Fitting a nanobody to the helical surface of Pcc1

A helical surface that mixes oily side chains with polar and charged ones poses a chemical problem: a binder must cover the former without stranding the latter away from water or a partner. Here that surface belonged to the transcription factor Pcc1 from Saccharomycetales, and the binder was a nanobody. All structures and outcomes were model predictions, so experiments might show different effects.

Target sequence: MATSLPYTLNLSIPFESARQAEIACKTLSPDPILKVNELNVKYSHDSNTLTCAFSGVSDRVIRVAVSNVIDNIKTIIECMDEFDGKEDELFQ

Starting nanobody: QVQLVESGGGLVQPGRSLRLSCAASGYTGPFIRMAWYRQAPGKQRELVASIFSNGNTNYADSVKGRFTISRDNGKNTVYLQMNSLKPEDTAVYYCNVIYLDYWGQGTQVTVSS

In silico complex, binder last:
Amino acid sequence: MATSLPYTLNLSIPFESARQAEIACKTLSPDPILKVNELNVKYSHDSNTLTCAFSGVSDRVIRVAVSNVIDNIKTIIECMDEFDGKEDELFQ
Amino acid sequence: QVQLVESGGGLVQPGRSLRLSCAASGYTGPFIRMAWYRQAPGKQRELVASIFSNGNTNYADSVKGRFTISRDNGKNTVYLQMNSLKPEDTAVYYCNVIYLDYWGQGTQVTVSS
Repeated sequence: MATSLPYTLNLSIPFESARQAEIACKTLSPDPILKVNELNVKYSHDSNTLTCAFSGVSDRVIRVAVSNVIDNIKTIIECMDEFDGKEDELFQ
Repeated sequence: QVQLVESGGGLVQPGRSLRLSCAASGYTGPFIRMAWYRQAPGKQRELVASIFSNGNTNYADSVKGRFTISRDNGKNTVYLQMNSLKPEDTAVYYCNVIYLDYWGQGTQVTVSS
């Protein structure tokens, strides 16, 4: 029987380019491999937008997860701002 | 060209500790997220631990409480402290910068009597 995760939330985060959204998605994606039975987070990208889809057993679980993901996204954005115009060096 | 060089593996008895290191060369940017993976013979490569530049960490359930990932921001180096090693931890350990698709040759860890 599938585990029920009845509480959901989606975040949509615009980036300056499709490349940035792709990098952000790839940087965050390993987290789904380490999920617990009480939470699932899926990342996807389309055009310049990163989408984070949360499913959890309670509102509290979702709030904690969202806070953690936002901290990680902030770190990613800060790194991209530091390397403004230099994204190609990150993929050589 | 980016190179990732893992070191610190070896043969140890159960219950002992090892510290793995991973150094990147040819990479001039900050690491957003680094990870350690492992692959045992006949098994798929699995994520062991990861760390963001903000210090956030994730661990596989099988190593939680025994392994600690850490990083040195000034040297683009990531470490894996492996305590209370078990025979099932035997594998080749690889480091990786998550959004870069580069892999080193790995370092062998063997835990046996």

Residues are numbered sequentially along each chain, without an antibody numbering scheme. At the start, the nanobody's CDR1 loop lay against target residues including Ile76, Cys79 and Phe83, CDR2 against Leu28, Asn72 and Thr75, and CDR3 against Ile23 and the tail around Phe91. Each candidate changed the nanobody and was compared with the baseline, the best design up to that point.

Ile32Ala in CDR1, when placed in the baseline, shifted predicted binding favorably. The isoleucine had touched the target's Thr27, Ile76 and Cys79, and alanine still reached Ile76 and Cys79. Nearby, nanobody Tyr27 met target Phe83, while nanobody Pro30 moved from Phe83 to Glu82. A methyl group apparently sufficed for this nonpolar patch and may have let the loop settle. The change was kept.

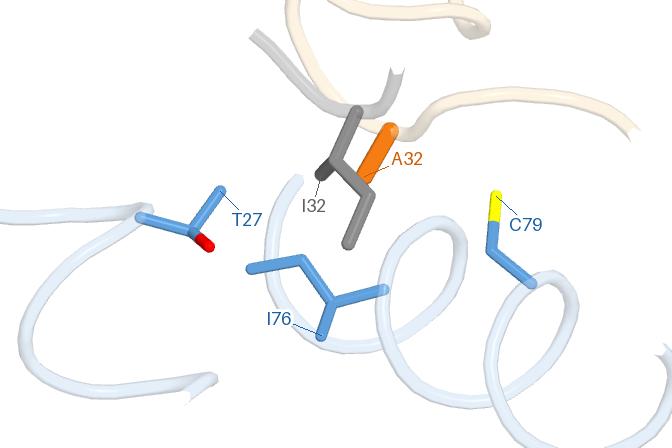
Ile32Ala beside target Thr27, Ile76 and Cys79, with the old side chain gray, the new one orange and target residues blue, as in all close-ups. These views use one predicted model apiece and draw its polar contacts as dashes; the text counts only contacts that most of the models share.

For Ser53Ile in CDR2 with Ile98Thr in CDR3, the computed verdict was neutral. Serine had only grazed the target's Thr75 and Cys79, whereas isoleucine rested on Thr75. Position 98 traded target Thr27 for Phe91, and nanobody Ser50 gained a hydrogen bond to target Asp31. The new contacts brought no net benefit, and the baseline stood.

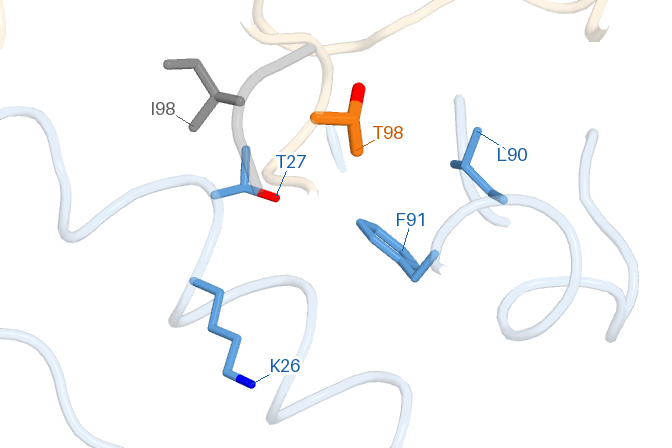
Ile98Thr with target Lys26, Thr27, Leu90 and Phe91.

Given Arg33Thr in CDR1 and Leu100Tyr in CDR3, the model expected diminished binding. Arginine had hydrogen-bonded to the backbone of target Thr27, but the shorter threonine lay against Cys79 instead. Position 100 left target Phe91 for Phe83 and Leu90, and the whole nanobody shifted. Either change could have been responsible, and neither was retained.

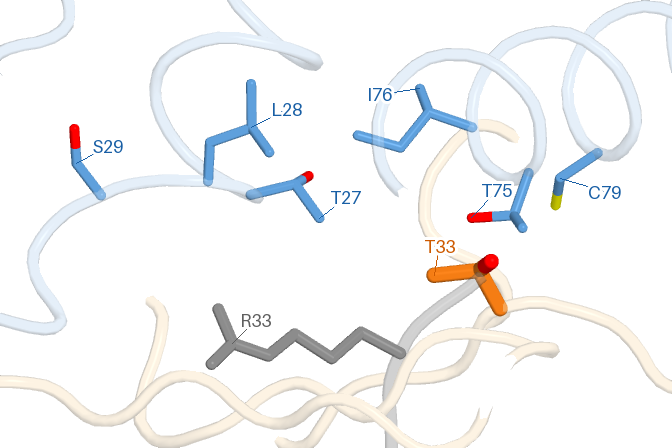
Arg33Thr with target Thr27, Leu28, Ile76 and Cys79.

Asn56Lys in CDR2 and Tyr102Asp in CDR3 together moved predicted binding unfavorably. Position 56 exchanged a hydrogen bond to target Asn72 for one to Asn68, and neighboring nanobody Asn54 lost its bonds to target Asp71 and Asn72. Tyrosine had touched and hydrogen-bonded to target Gln92, while aspartate found no lasting partner. With both loops disturbed, the cause remained ambiguous, and the pair was dropped.

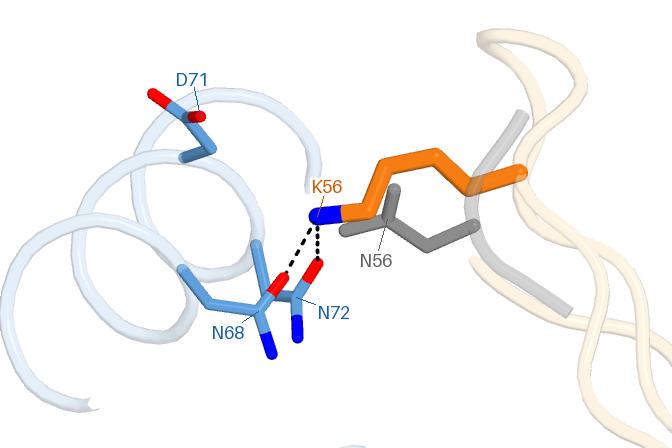
Asn56Lys with target Asn68, Asp71 and Asn72.

With Ile98Val alone, the predicted verdict was favorable. Valine, one carbon smaller, kept the contact with target Thr27 and added Pro30. The nanobody's N-terminal framework also engaged the target's tail: Val2 formed a backbone-to-backbone hydrogen bond with Leu90, and nanobody Val2 and Leu4 leaned on Phe91. Trimming the side chain while keeping it nonpolar probably allowed a closer fit. This became the baseline.

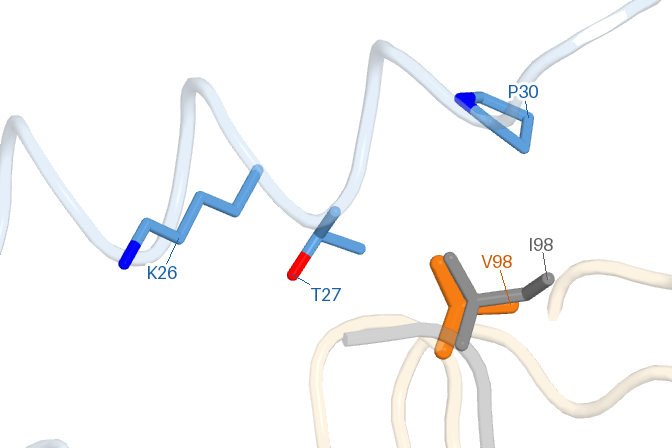
Ile98Val with target Lys26, Thr27 and Pro30.

Given Arg33Asn, the model expected greatly diminished binding and could not place the nanobody reliably. Arginine had stretched across the target's Thr27 and Pro30 and donated hydrogen bonds to the backbone of Thr27 and Leu28. Asparagine can also donate, but it lacks the length and positive charge, as did the earlier threonine. Arginine stayed.

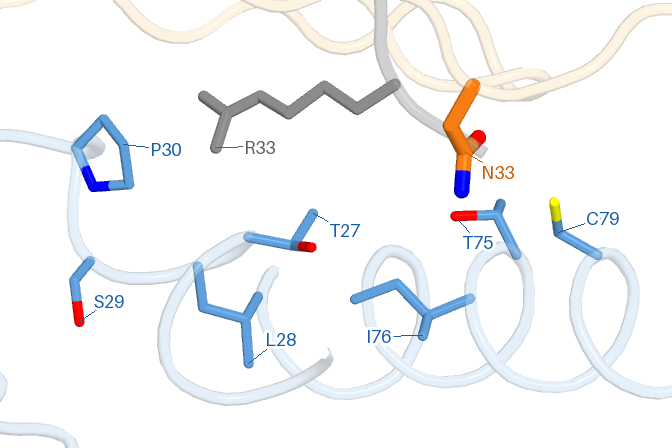
Arg33Asn with target Thr27, Leu28, Ser29 and Pro30.

Val98Lys shifted predicted binding sharply for the worse. Where valine had nestled against the target's Thr27 and Pro30, lysine held no consistent contact. The nanobody moved, and its N-terminal framework let go of target Leu90 and Phe91. A long, charged chain seemed ill suited to a spot that had accepted compact, uncharged ones, so valine remained.

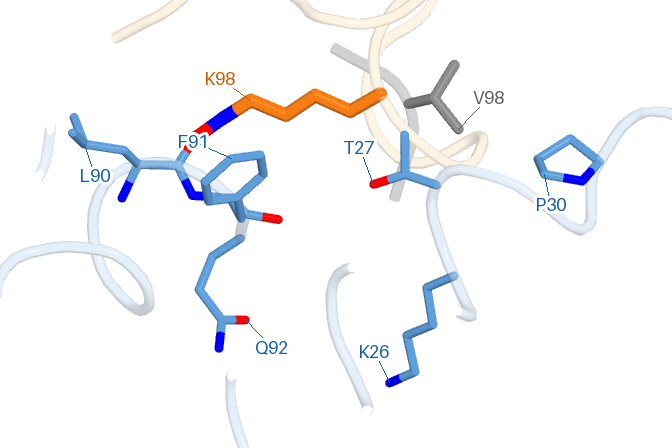
Val98Lys with target Lys26, Thr27, Pro30 and Phe91.

Looking at Tyr99Gln in CDR3, the computed verdict was neutral. The ring had lain against the target's Ile23 and Lys26, whereas glutamine touched Thr27. The backbone bond from nanobody Val2 to target Leu90 also disappeared. The contacts did not explain why these losses cost so little, but this ring was evidently replaceable. The baseline was unchanged.

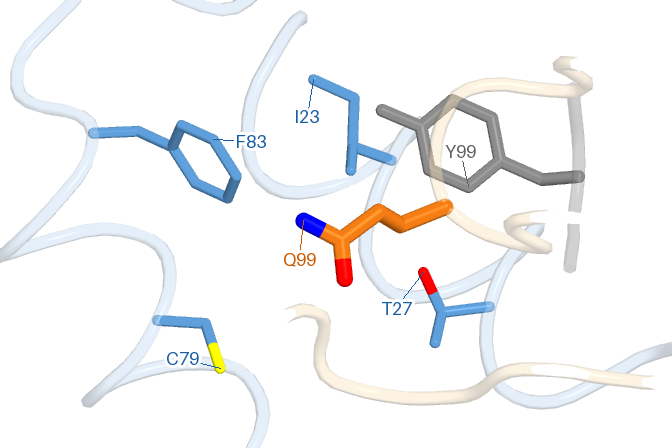
Tyr99Gln with target Ile23, Thr27, Cys79 and Phe83, the old binder laid onto the new pose.

Given Asn56Thr, the model expected much weaker binding. Asparagine's amide had hydrogen-bonded to target Asn72, which the shorter, branched threonine merely brushed. Farther away, nanobody Phe31 lost target Leu90 and nanobody Val97 lost target Phe91. Both replacements tried at position 56 had given up the Asn72 bond, although that alone hardly explained so large a drop. Asparagine was retained.

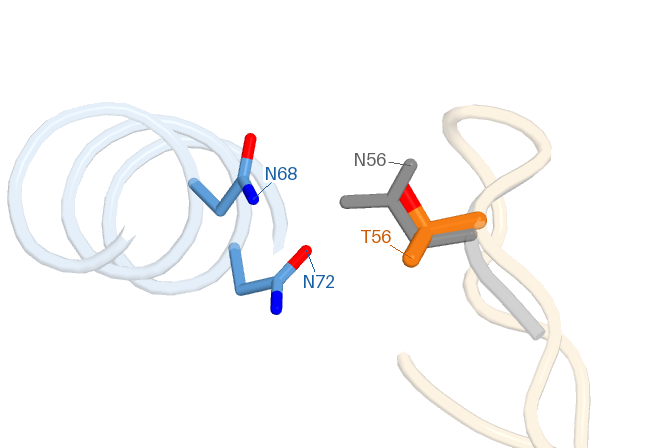
Asn56Thr with target Asn68 and Asn72.

Phe52Leu in CDR2 was predicted to shift binding very unfavorably, leaving no dependable pose. Phenylalanine had covered the target's Leu28 and Asn72. Leucine is also hydrophobic, so the result suggested that this position needed the breadth of a large, flat ring. The change was discarded.

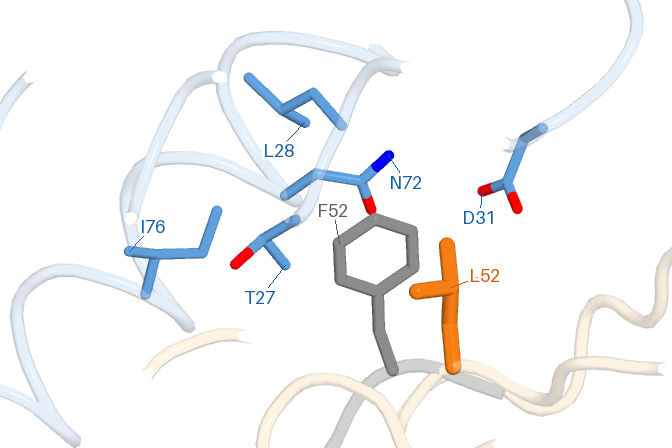
Phe52Leu with target Thr27, Leu28, Asn72 and Ile76.

For Val97Pro in CDR3, the predicted verdict was unfavorable. Valine had touched target Phe91, while proline made no persistent contact, and the nanobody's Val2 and Leu4 also left the target's tail. Proline restricts the backbone and removes its amide hydrogen, which may have distorted the base of the loop. It was not carried forward.

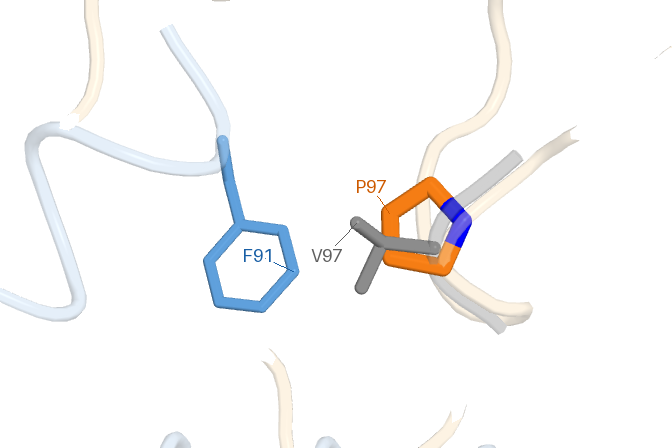
Val97Pro with target Phe91.

Given Tyr27Gln in CDR1 with Phe52Trp and Ser53Ile in CDR2, the model expected essentially unaltered binding. Nanobody position 27 moved from target Phe83 to Leu90. Tryptophan kept the target's Leu28 and Asn72 and spread onto Thr27, Thr75 and Ile76, while the new isoleucine reached Cys79. However, nanobody Asn54 lost its hydrogen bonds to target Asp71, Asn72 and Thr75. Broader packing may have offset the polar losses, and the baseline stood.

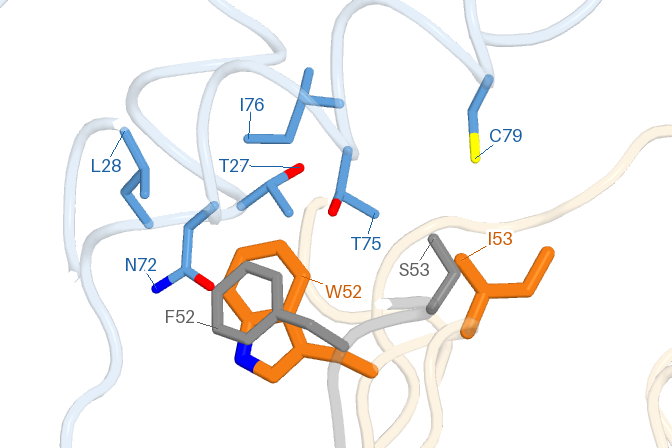
Phe52Trp and Ser53Ile with target Thr27, Leu28, Asn72, Thr75, Ile76 and Cys79.

Tyr27Gln and Phe52Trp, this time with Tyr99Trp, shifted predicted binding favorably. Glutamine only skimmed target Phe83, and nanobody Trp52 covered target Thr27, Asn72, Thr75 and Ile76. Nanobody Trp99 kept target Ile23, reached Phe91 and hydrogen-bonded to Glu87, as befits an indole, which combines a broad face with an NH donor. Nanobody Asp101 gained a salt bridge to target Lys26, while nanobody Asn54 and Asn56 lost their bonds to Asn72. Trp99 was a plausible contributor, but this candidate also lacked the previous one's Ile53, so its effect was not isolated. All three changes entered the baseline.

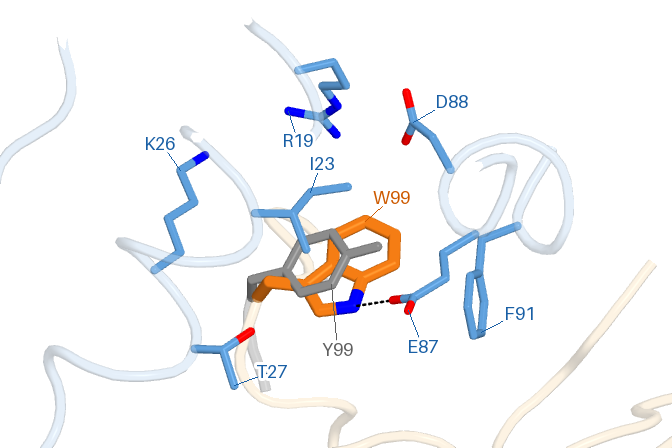
Tyr99Trp with target Ile23, Lys26, Glu87, Asp88 and Phe91.

Looking at Ser53Val with Tyr102Lys, the computed verdict was favorable. Valine, like serine, hardly met the target's Thr75 and Cys79. Lysine gave up tyrosine's packing against target Phe91 but preserved the hydrogen bond to its backbone. Elsewhere, nanobody Arg33 formed a salt bridge with target Asp31, and nanobody Phe31 reached target Glu87. Positive charge may have suited the acidic tail, though the contacts did not settle which change helped. Both were kept.

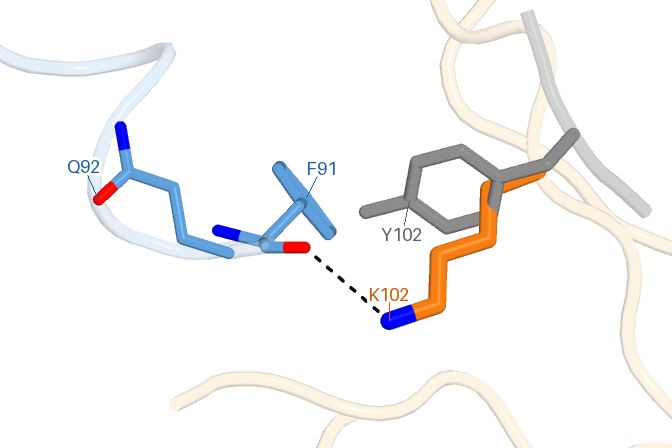
Tyr102Lys with target Phe91 and Gln92.

Given Phe31Trp in CDR1 and Trp52His in CDR2, the model expected far weaker binding and found no convincing placement. Nanobody Phe31 had sat among the target's Phe83, Glu87, Leu90 and Phe91, and nanobody Trp52 had spanned Thr27, Leu28, Asn72 and Ile76. The larger ring might have crowded the first patch, or the smaller, more polar histidine might have underfilled the second. Neither was adopted.

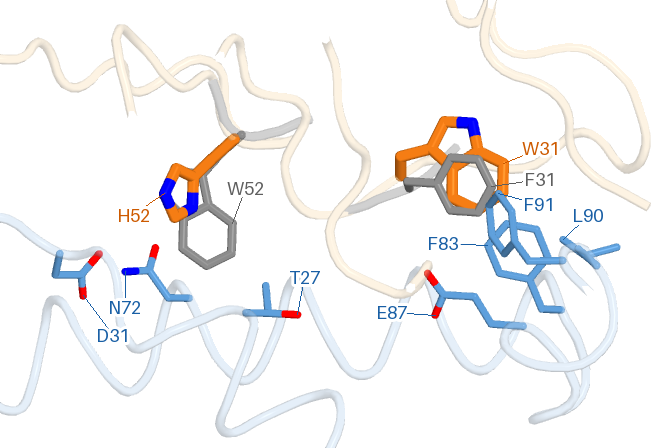
Trp52His and Phe31Trp with target Thr27, Asn72, Phe83, Leu90 and Phe91, the variant laid onto the earlier design's pose.

Thr28Lys and Phe31Leu in CDR1, with Leu100Thr in CDR3, moved predicted binding strongly in the unfavorable direction. Nanobody position 28 remained peripheral, grazing target Glu89 instead of Phe83 and Leu90. Leucine at 31 left the cluster around target Phe83 and just brushed Cys79, while threonine at 100 lost target Phe91. The nanobody's N-terminal bonds to the tail broke too. Lost hydrophobic cover was a likely cause, and the set was dropped.

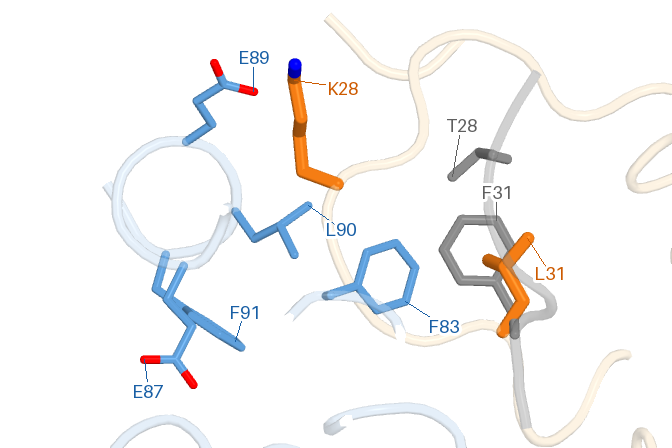
Phe31Leu and Thr28Lys with target Phe83, Glu87, Glu89, Leu90 and Phe91.

For Gly29Leu, Phe31Tyr and Ala32Leu, all in CDR1, the predicted verdict was strongly unfavorable. Glycine had lain lightly against target Glu82 and Phe83, but neither its replacement nor the new tyrosine held a stable contact. Leucine at 32 touched target Thr27, Ile76 and Cys79, as the original isoleucine had. Added bulk and lost glycine flexibility may have unseated the loop, though no single change could be blamed. The baseline stood.

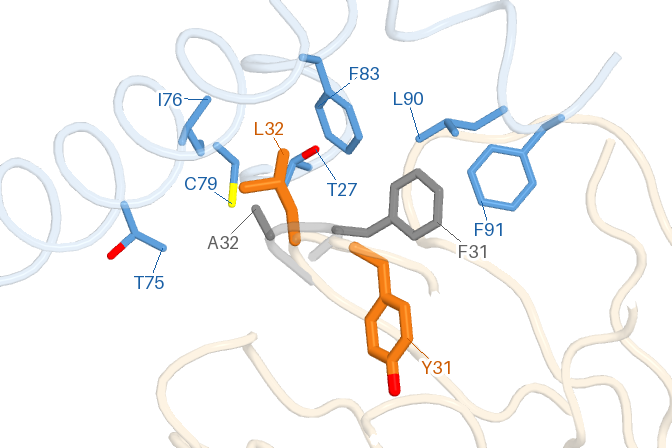
Ala32Leu and Phe31Tyr with target Thr27, Ile76, Cys79, Phe83, Leu90 and Phe91.

The best design overall therefore carried Tyr27Gln, Ile32Ala, Phe52Trp, Ser53Val, Ile98Val, Tyr99Trp and Tyr102Lys. Its predicted binding was far better than that of the starting nanobody, and its interface was modelled with confidence.

Final nanobody: QVQLVESGGGLVQPGRSLRLSCAASGQTGPFARMAWYRQAPGKQRELVASIWVNGNTNYADSVKGRFTISRDNGKNTVYLQMNSLKPEDTAVYYCNVVWLDKWGQGTQVTVSS

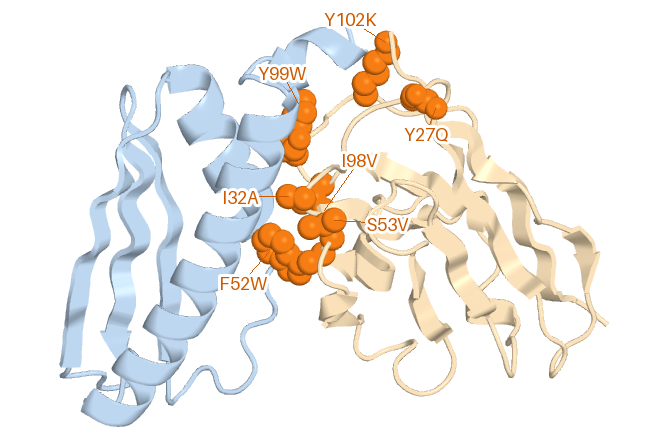
The whole final complex, with the target pale blue, the nanobody pale orange and side chains that differ from the start as orange spheres.

The predictions favored small nonpolar side chains at two nanobody positions: alanine at 32, against target Ile76 and Cys79, and valine at 98, against target Thr27 and Pro30. They favored a large aromatic at 52, over target Leu28, Asn72 and Ile76, and arginine at 33, reaching the target's Thr27 backbone and Asp31. Around target Phe83, Leu90 and Phe91, the preferred arrangement included the nanobody's Phe31, Val2, Trp99 and Leu100, with Lys102 bonding to the tail's backbone, although the evidence for these came from contacts and combined changes.

The predictions argued against shortening nanobody Arg33, shrinking the ring at 52, and placing threonine at 56, proline at 97 or lysine at 98. Every candidate that replaced nanobody Phe31 also fared much worse, always alongside other changes. Overall, the modelled target preferred broad rings on its wider patches, small side chains where the fit appeared close, and a binder that stayed in touch with its C-terminal tail.